# Shaping a nanobody against a Planktothrix DUF2605 protein

The starting design is a nanobody that lies across the helices of its target, a DUF2605 domain-containing protein from an unclassified Planktothrix, using all three CDR loops and part of its framework.

Target sequence: MDSNWFQRSRHLLETEEISFLTQPQQFDLLNRITQAQQKVIATKTLFHATGGQVGIEMTVLIPWHKLLTECWQVSTRFRTEQANQVKN

Starting nanobody: QVQLQESGGGLVAAGGSLRLSCAASGNTDGIIIIGWYRQAPGKERELVASITIYGFTWYADSVKGRFTISRDNAKNTVYLAMASLKPEDTAVYYCAAGVDDDDDDDDDDDGFNDYWGQGTQVTVSS

Predicted starting complex, target first:
Amino acid sequence: MDSNWFQRSRHLLETEEISFLTQPQQFDLLNRITQAQQKVIATKTLFHATGGQVGIEMTVLIPWHKLLTECWQVSTRFRTEQANQVKN
Amino acid sequence: QVQLQESGGGLVAAGGSLRLSCAASGNTDGIIIIGWYRQAPGKERELVASITIYGFTWYADSVKGRFTISRDNAKNTVYLAMASLKPEDTAVYYCAAGVDDDDDDDDDDDGFNDYWGQGTQVTVSS
């Protein structure tokens, strides 16, 4: 749950221009990552504070997994396009 | 480092079935998503199906209802069962793994570390 991929995806989107996304699309993805991080932190905090009595609901997990898949597709395509730009 | 080995590709008649396998080895603890991409000649590589460490599956619209991804944790192996195959499914299929390794072997914080298999050809004839 506390993996680096949120931070790594935010860093990519904050520091690079993603050629296959419009600027609104890039901002939207960044916002969704940030909101997901905040939800995961809040859910984890509540889980620890209750000694595990508050479970992690599917309403938190499903959007998180969908976002993970989307971020992976963006990262993969970005790296592929970077490799192709070496030539002229 | 993660090594991915695909198997199961080949030539099959339209309407037929194949099952691809992707065996993962090495430092597999950091894999958080694994899946199958495909690339037909002259086309861009596209994600076909993926499965996360929690078991969430995703499918491209073009394969929903025909392809099924599954995982055998005991064997560190991911399978793609392909049914009702069409000539449009002809492509090289690549197993890929997204790794969230927060240690020292990737100093750039630009998304995932991706690992790829060598690819296996699937050819669907009419």
């Amino acid at each position: 749950m506390d993996s680096n991929w949120f931070q790594r995806s935010r860093h990519l989107l904050e520091t690079e221009e993603i050629s296959f996304l419009t600027q609104p699309q890039q901002f939207d993805l960044l916002n969704r990552i940030t909101q997901a991080q905040q939800k995961v932190i809040a859910t984890k905090t509540l889980f620890h504070a209750t000694g595990g009595q508050v479970g992690i609901e599917m309403t938190v997990l499903i959007p998180w997994h969908k976002l993970l898949t989307e971020c992976w597709q963006v990262s993969t395509r970005f790296r592929t396009e970077q490799a192709n730009q070496v030539k002229n | 480092q993660v090594q991915l080995q695909e198997s199961g590709g080949g030539l099959v008649a339209a309407g037929g079935s194949l099952r691809l396998s992707c065996a993962a080895s090495g430092n597999t603890d950091g894999i958080i998503i694994i899946g199958w991409y495909r690339q037909a000649p002259g086309k861009e590589r596209e994600l076909v199906a993926s499965i996360t460490i929690y078991g969430f599956t995703w499918y491209a619209d073009s394969v929903k209802g025909r392809f099924t991804i599954s995982r055998d944790n005991a064997k560190n192996t991911v399978y793609l069962a392909m049914a009702s195959l069409k000539p449009e499914d002809t492509a090289v299929y690549y197993c890929a793994a997204g790794v969230d390794d927060d240690d020292d072997d990737d100093d750039d914080d630009d998304g995932f570390n991706d690992y790829w298999g060598q690819g296996t050809q699937v050819t669907v004839s009419s």

Numbering runs sequentially along each chain, without an antibody scheme. The binder's Ile33, Tyr37, Leu47, Ala96 and Phe112 gather around target Trp72. CDR2 covers target His65, while the aspartate-rich CDR3 reaches target Arg8, His11 and Arg79. All structures and binding outcomes here are computer predictions, not measurements.

## Y54E and F56T

In the binder's CDR2, Tyr54 and Phe56 both rest on target His65. What happens when they become glutamate and threonine?

The mutant is predicted to be harmful, so the starting design remains the running best. No reliable pose emerges, but removing both rings may leave too little cover over the histidine.

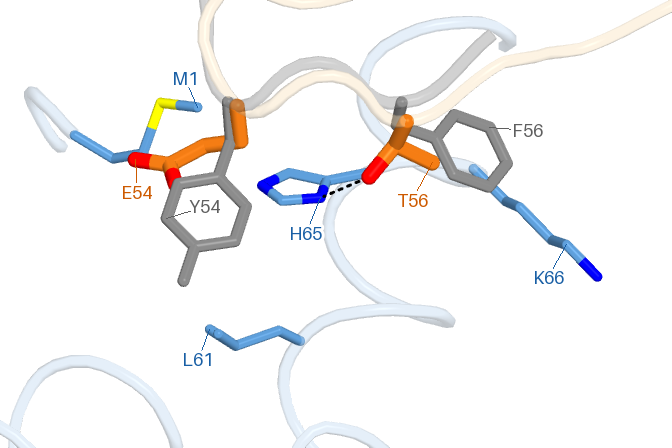
Y54E and F56T near target Leu61, His65 and Lys66, with old side chains gray, new ones orange and target residues blue. In every panel, a dashed line is a polar contact in that particular model; some don't hold up in repeat predictions, and the text doesn't count them.

## T52V and W58P

Binder Thr52 hydrogen-bonds to target His65 and touches Leu68, while binder Trp58 lies against target Thr69. How do valine and proline fare at these CDR2 positions?

Together they are predicted to be harmful, and the binder's placement is uncertain. Valine lacks the bonding hydroxyl, and proline removes a broad ring and may distort the backbone. Either could matter.

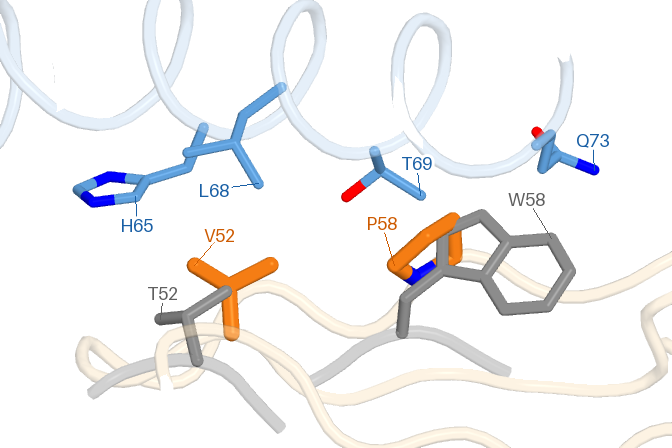
T52V and W58P beside target His65, Leu68, Thr69 and Gln73.

## Y54E and D110Y

Binder Tyr54 touches target His65. In CDR3, Asp110 contacts target Leu12 and sits near the similarly charged Glu16. What follows from glutamate at 54 and tyrosine at 110?

This pair is predicted to be helpful, and the mutant becomes the running best. Glu54 still touches the histidine. Tyr110 spreads over target His11, Leu12, Thr15, Glu16 and Phe78, hydrogen-bonds to Glu16 and keeps a backbone bond to Arg79. Trading repulsion for packing probably explains the gain, though neither swap is tested alone.

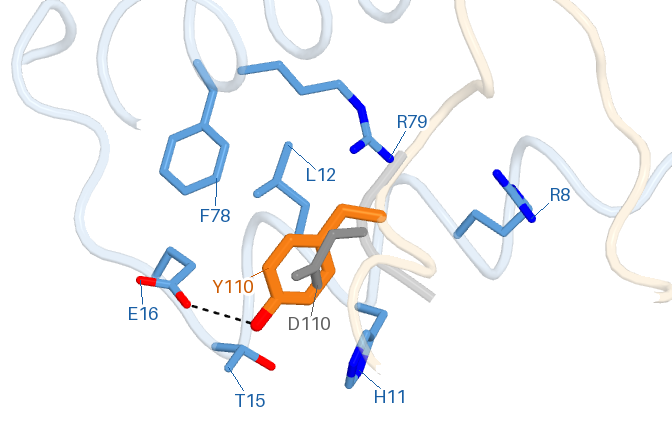
D110Y among target His11, Leu12, Thr15, Glu16 and Phe78.

## G35N and D108E

Gly35 in CDR1 grazes target Trp72, and Asp108 in CDR3 just reaches target Arg79. What do asparagine and glutamate do here?

They are predicted to be very harmful, with no dependable pose. One possibility is that a side chain at 35 crowds the space the tryptophan needs.

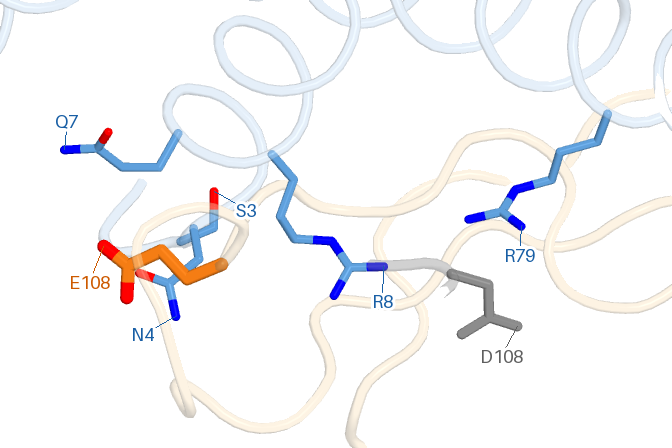
D108E, laid onto the earlier design's pose, with target Gln7, Arg8 and Arg79.

## T52F and G98A

Binder Thr52 hydrogen-bonds to target His65, and Gly98 in CDR3 only brushes target Trp72. How does a mutant with phenylalanine and alanine compare?

It is predicted to be helpful, and both swaps join the running best. Phe52 gives up the hydrogen bond but lies against target His65 and Leu68, while Ala98 meets target Trp5 and Trp72. Binder Ile33 also trades target Leu68 and Thr69 for Trp5. The added ring and methyl group plausibly fill out this largely nonpolar patch.

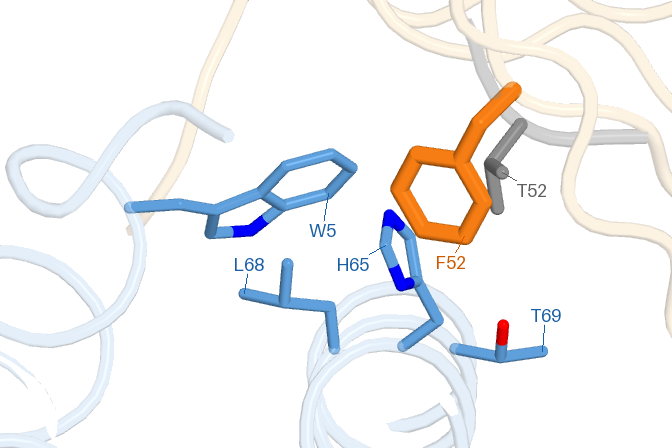
T52F with target Trp5, His65, Leu68 and Thr69.

## A98F and F112H

Binder Ala98 touches target Trp5 and Trp72. Binder Phe112 contacts target Trp5 and Arg8, with a backbone bond to Arg79. What if 98 becomes phenylalanine and 112 histidine?

The result is predicted to be very harmful. Phe98 reaches both tryptophans, but His112 has no lasting contact, and binder Tyr110 loses part of its hold. A bulky residue at 98, a more polar ring at 112, or both may displace CDR3.

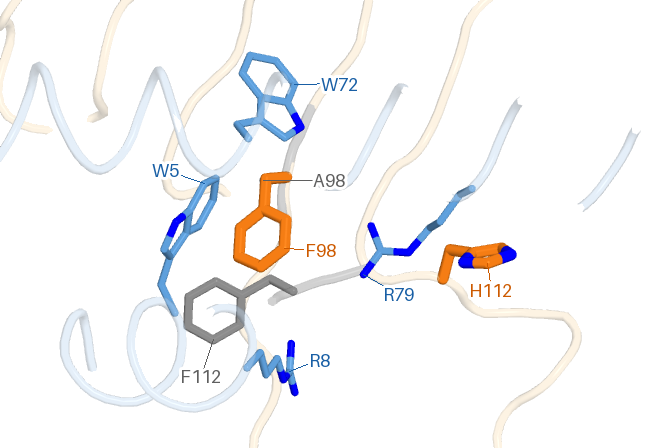
A98F and F112H with target Trp5, Arg8, Trp72 and Arg79, the old binder laid onto the new pose.

## G35T and D114P

Binder Gly35 skims target Trp72. Asp114 in CDR3 hydrogen-bonds to target Trp72 and Thr76 and forms a salt bridge with Arg79. What comes of threonine at 35 and proline at 114?

These swaps are predicted to be very harmful, and the complex cannot be modelled with confidence. Proline cannot reproduce the aspartate's polar bonds, and threonine may crowd the tryptophan.

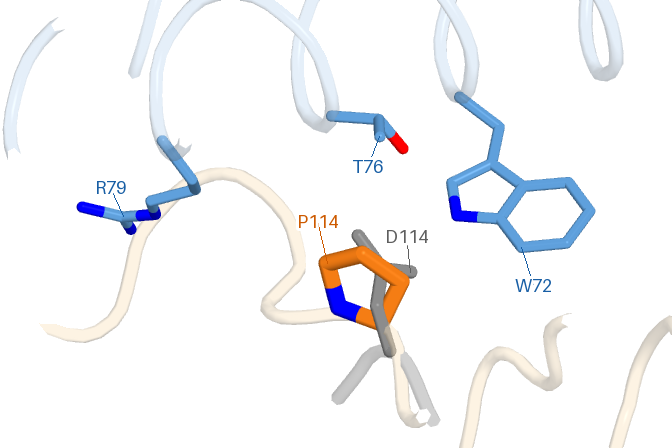
D114P beside target Trp72, Thr76 and Arg79.

## G111D and F112T

The backbone of binder Gly111 bonds to target Arg8 and Arg79, and its neighbor Phe112 leans on target Trp5 and Arg8. How does the loop take aspartate and threonine?

The change is predicted to be very harmful. Both new residues make only glancing contact, and binder Tyr110 slips off target Thr15 and Phe78. The loop may need glycine's flexibility, phenylalanine's bulk, or both.

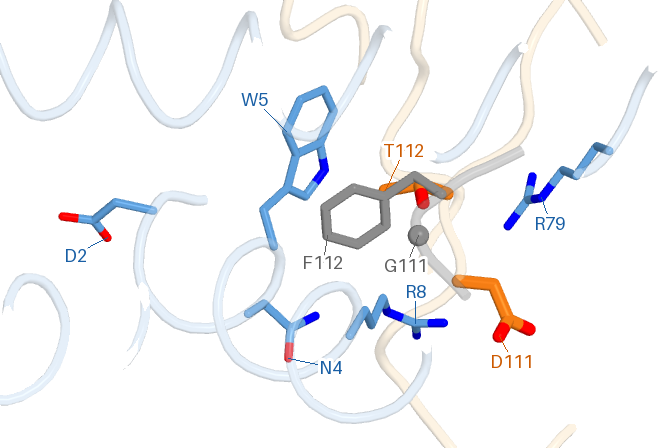
G111D and F112T near target Trp5, Arg8 and Arg79.

## A98I and D100H

In CDR3, Ala98 sits against target Trp5 and Trp72, while Asp100 lies near another acid, target Asp2. What is the effect of isoleucine and histidine?

This mutant is predicted to be very harmful. Ile98 keeps both tryptophan contacts and His100 hardly engages, while binder residues 110 to 112 lose contacts. As with phenylalanine, extra bulk at 98 may shift the loop, outweighing any relief of repulsion.

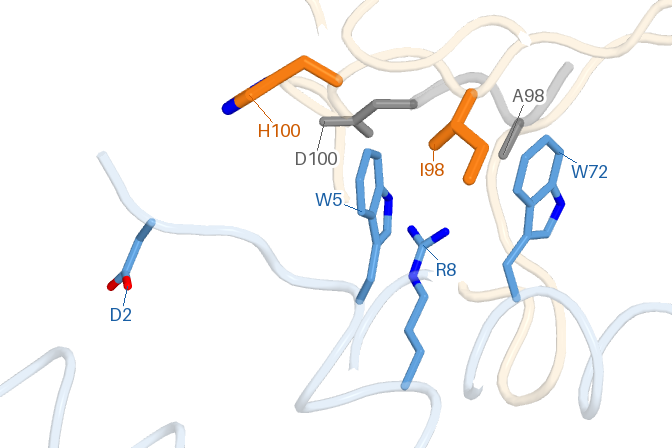
A98I and D100H with target Asp2, Trp5, Arg8 and Trp72.

## F56D and D114Y

Binder Phe56 covers target Ile62, His65 and Lys66, and binder Asp114 bonds to target Trp72, Thr76 and Arg79. What if the first becomes aspartate and the second tyrosine?

The exchange is predicted to be very harmful and yields no trustworthy pose. Tyrosine may be too large for the polar site at 114, and a charge at 56 may suit the target's isoleucine poorly.

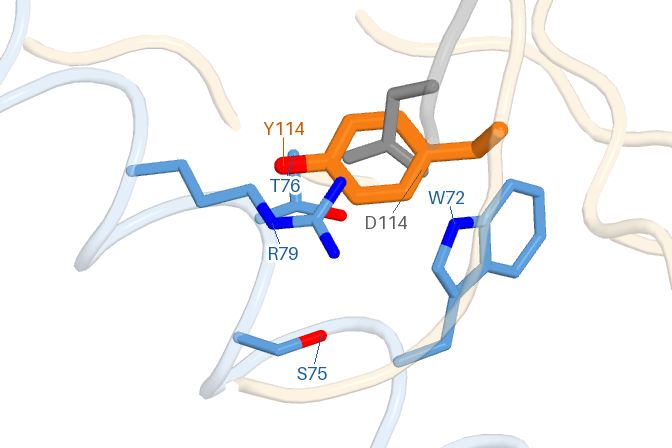
D114Y beside target Trp72, Ser75, Thr76 and Arg79.

## I33R and F112Y

Ile33 in CDR1 contacts target Trp5 and Trp72, and binder Phe112 touches target Trp5 and Arg8. How do arginine and tyrosine compare?

They are predicted to be very harmful. With no secure pose the cause is uncertain, but both bring polar groups toward the tryptophans, where burying them could be costly.

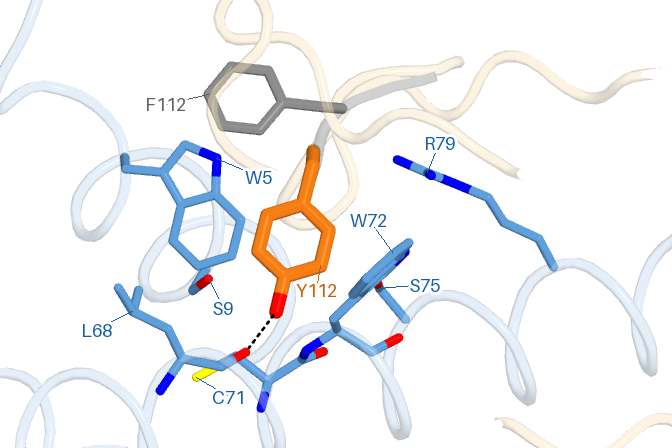
F112Y among target Trp5, Cys71, Trp72 and Ser75.

## Y110V and D114N

Binder Tyr110 spans target His11, Leu12, Thr15, Glu16 and Phe78, while binder Asp114 bonds to target Trp72, Thr76 and Arg79. What do valine and asparagine change?

The pair is predicted to be harmful. Val110 packs against only His11 and Leu12 of that target patch and lacks the bond to Glu16. Asn114 keeps the hydrogen bonds but not the salt bridge. The smaller footprint at 110 seems the likelier cause, though the lost charge may contribute.

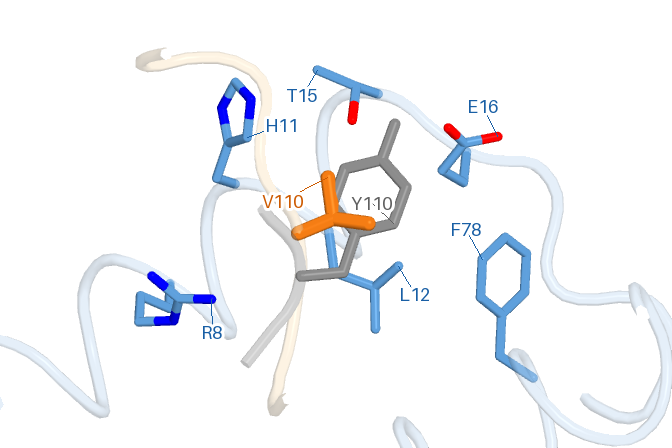
Y110V with target His11, Leu12, Thr15, Glu16 and Phe78.

## G30S and I32G

In CDR1, Gly30 has no regular partner and Ile32 rests on target Trp5. What happens with serine at 30 and glycine at 32?

The mutant is predicted to be helpful and takes over as the running best. Ser30 stays clear of the target, and Gly32 only grazes the tryptophan, so local contacts do not explain the gain. The binder may settle differently: its Tyr37 now meets target Thr76, its Asp100 meets target Trp5, and its Gly111 bonds to the backbone of target Arg8, although some other contacts lapse.

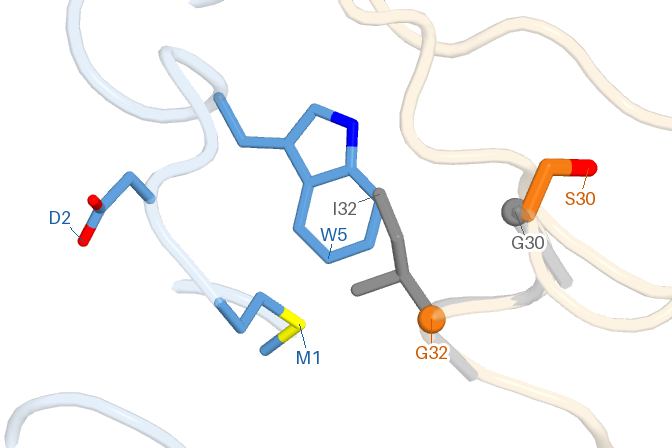
G30S and I32G near target Met1, Asp2 and Trp5.

## F112R and D114Y

Binder Phe112 now nestles among target Trp5, Cys71, Trp72 and Ser75, and binder Asp114 hydrogen-bonds to target Trp72 and Thr76. How do arginine and tyrosine fare in their places?

The combination is predicted to be very harmful, leaving the pose unresolved. Arginine would put a charge in a mostly nonpolar pocket, and tyrosine probably cannot match the aspartate's short-range bonds.

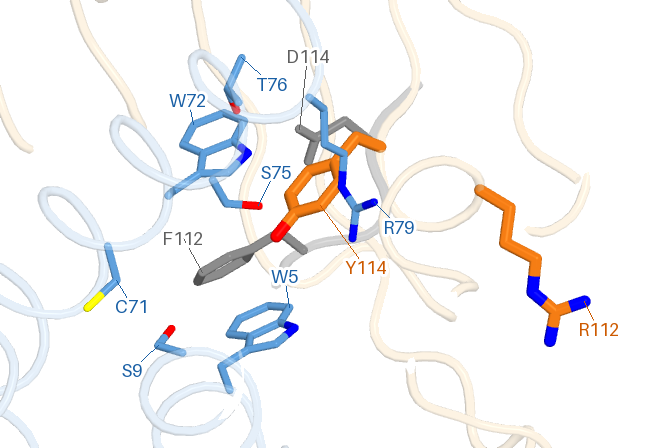
F112R and D114Y, laid onto the earlier design's pose, with target Trp5, Cys71, Trp72 and Thr76.

## D109E and D114T

Binder Asp109 forms a salt bridge with target Arg8, and binder Asp114 bonds to target Trp72 and Thr76. What results from glutamate and threonine?

The swaps are predicted to be harmless but bring no gain, so the running best stands. Glu109 trades the salt bridge for a backbone bond to target His11. Thr114 both bonds to and leans on target Trp72, suggesting that a small polar residue can suffice.

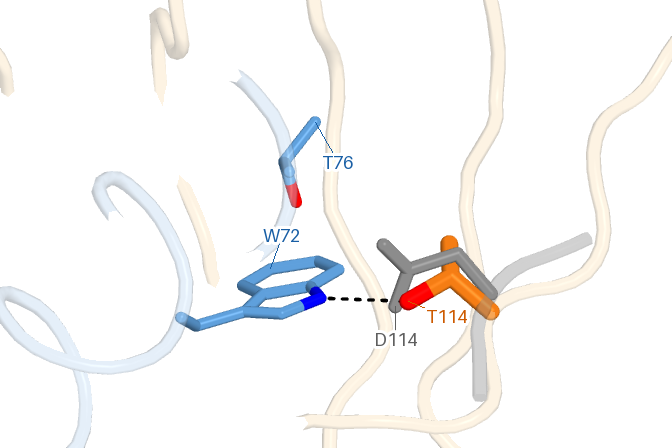
D114T beside target Trp72 and Thr76.

## D29S and D114T

Asp29 in CDR1 makes no consistent contact, while binder Asp114 bonds to target Trp72 and Thr76. What if serine at 29 accompanies threonine at 114?

This too is predicted to be harmless, and it is not carried forward. Ser29 stays off the interface and Thr114 again holds the tryptophan, so the charge at 114 appears dispensable.

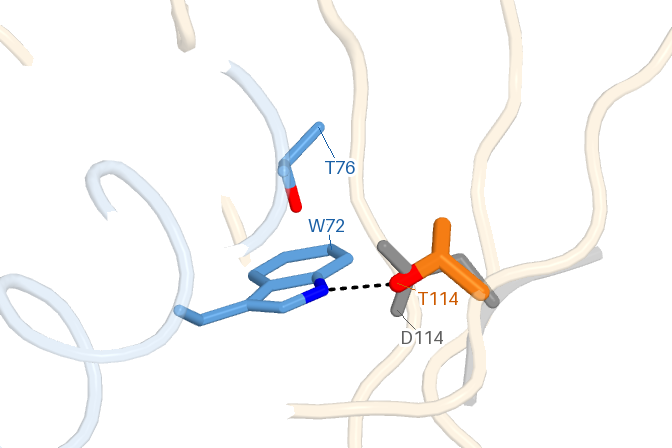
D114T with target Trp72 and Thr76.

## F56T and D109E

Binder Phe56 lies on target Ile62 and His65, and binder Asp109 pairs with target Arg8. Where do threonine and glutamate leave the design?

It stays about level: the mutant is predicted to be harmless, and the running best is unchanged. Thr56 hydrogen-bonds to target His65, while Glu109 makes only faint contact. Glu54 with Thr56 is predicted to be harmful in the starting design, so Phe52 may now supply the missing aromatic cover.

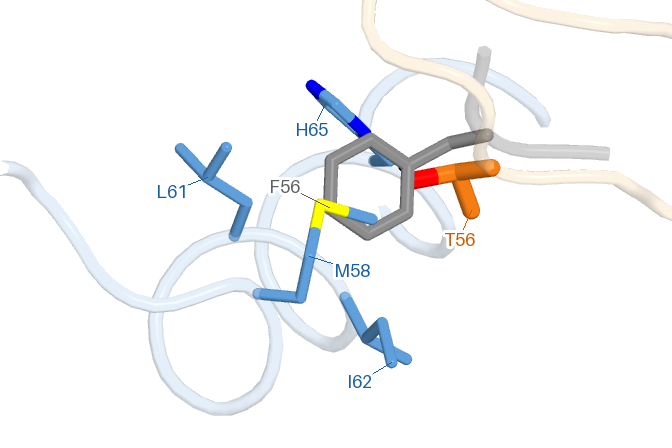
F56T near target Met58, Leu61, Ile62 and His65.

## Y110Q and F112N

Binder Tyr110 covers the patch around target Leu12 and Phe78, and binder Phe112 sits against target Trp5 and Trp72. What happens when they become glutamine and asparagine?

Losing both rings is predicted to be very harmful. Gln110 has no stable contact, Asn112 scarcely reaches target Arg79, and binder Gly111 loses its bonds to target Arg8. The rings probably anchor this stretch of CDR3.

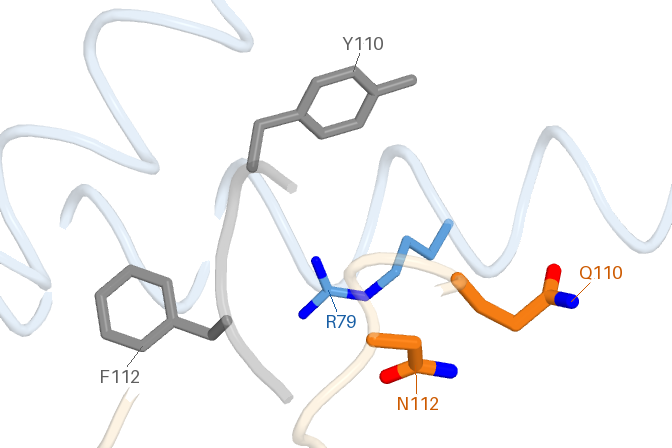
Y110Q and F112N with target Arg79, the old binder laid onto the new pose.

## The overall best and what the target wants

The best design carries G30S, I32G, T52F, Y54E, G98A and D110Y. It is predicted to bind far better than the start, with moderate confidence in the modelled interface.

Final nanobody: QVQLQESGGGLVAAGGSLRLSCAASGNTDSIGIIGWYRQAPGKERELVASIFIEGFTWYADSVKGRFTISRDNAKNTVYLAMASLKPEDTAVYYCAAAVDDDDDDDDDDYGFNDYWGQGTQVTVSS

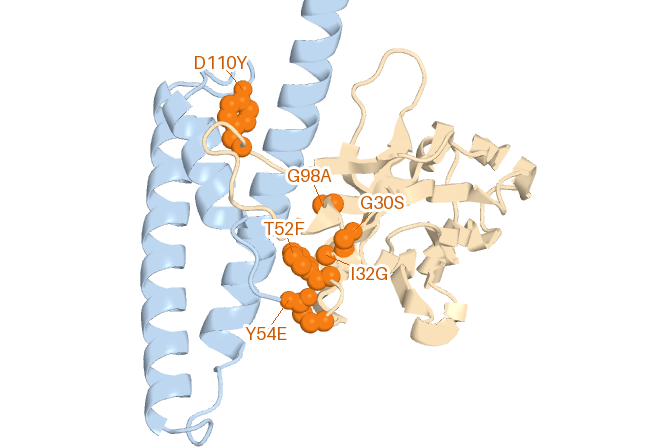
The final complex, with the target pale blue, the binder pale orange and side chains that differ from the start as orange spheres.

The predictions favor a nonpolar surface around target Trp5 and Trp72, built from binder Ile33, Tyr37, Leu47 and Phe112, with small residues at 35 and 98. They also favor tyrosine at binder position 110, which can pack broadly and bond to target Glu16, followed by glycine at 111. Position 114 suits a small hydrogen-bonding side chain such as aspartate or threonine. Target His65 appears to want an aromatic neighbor from CDR2, and with Phe52 present, binder positions 56 and 109 tolerate the threonine and glutamate tried there.

Because the swaps come in pairs, individual blame remains an inference. The predictions disfavor mutants that replace Phe112 with something more polar, remove the ring at 110, enlarge 35, go beyond alanine at 98, or put arginine at 33, proline at 58, or proline or tyrosine at 114.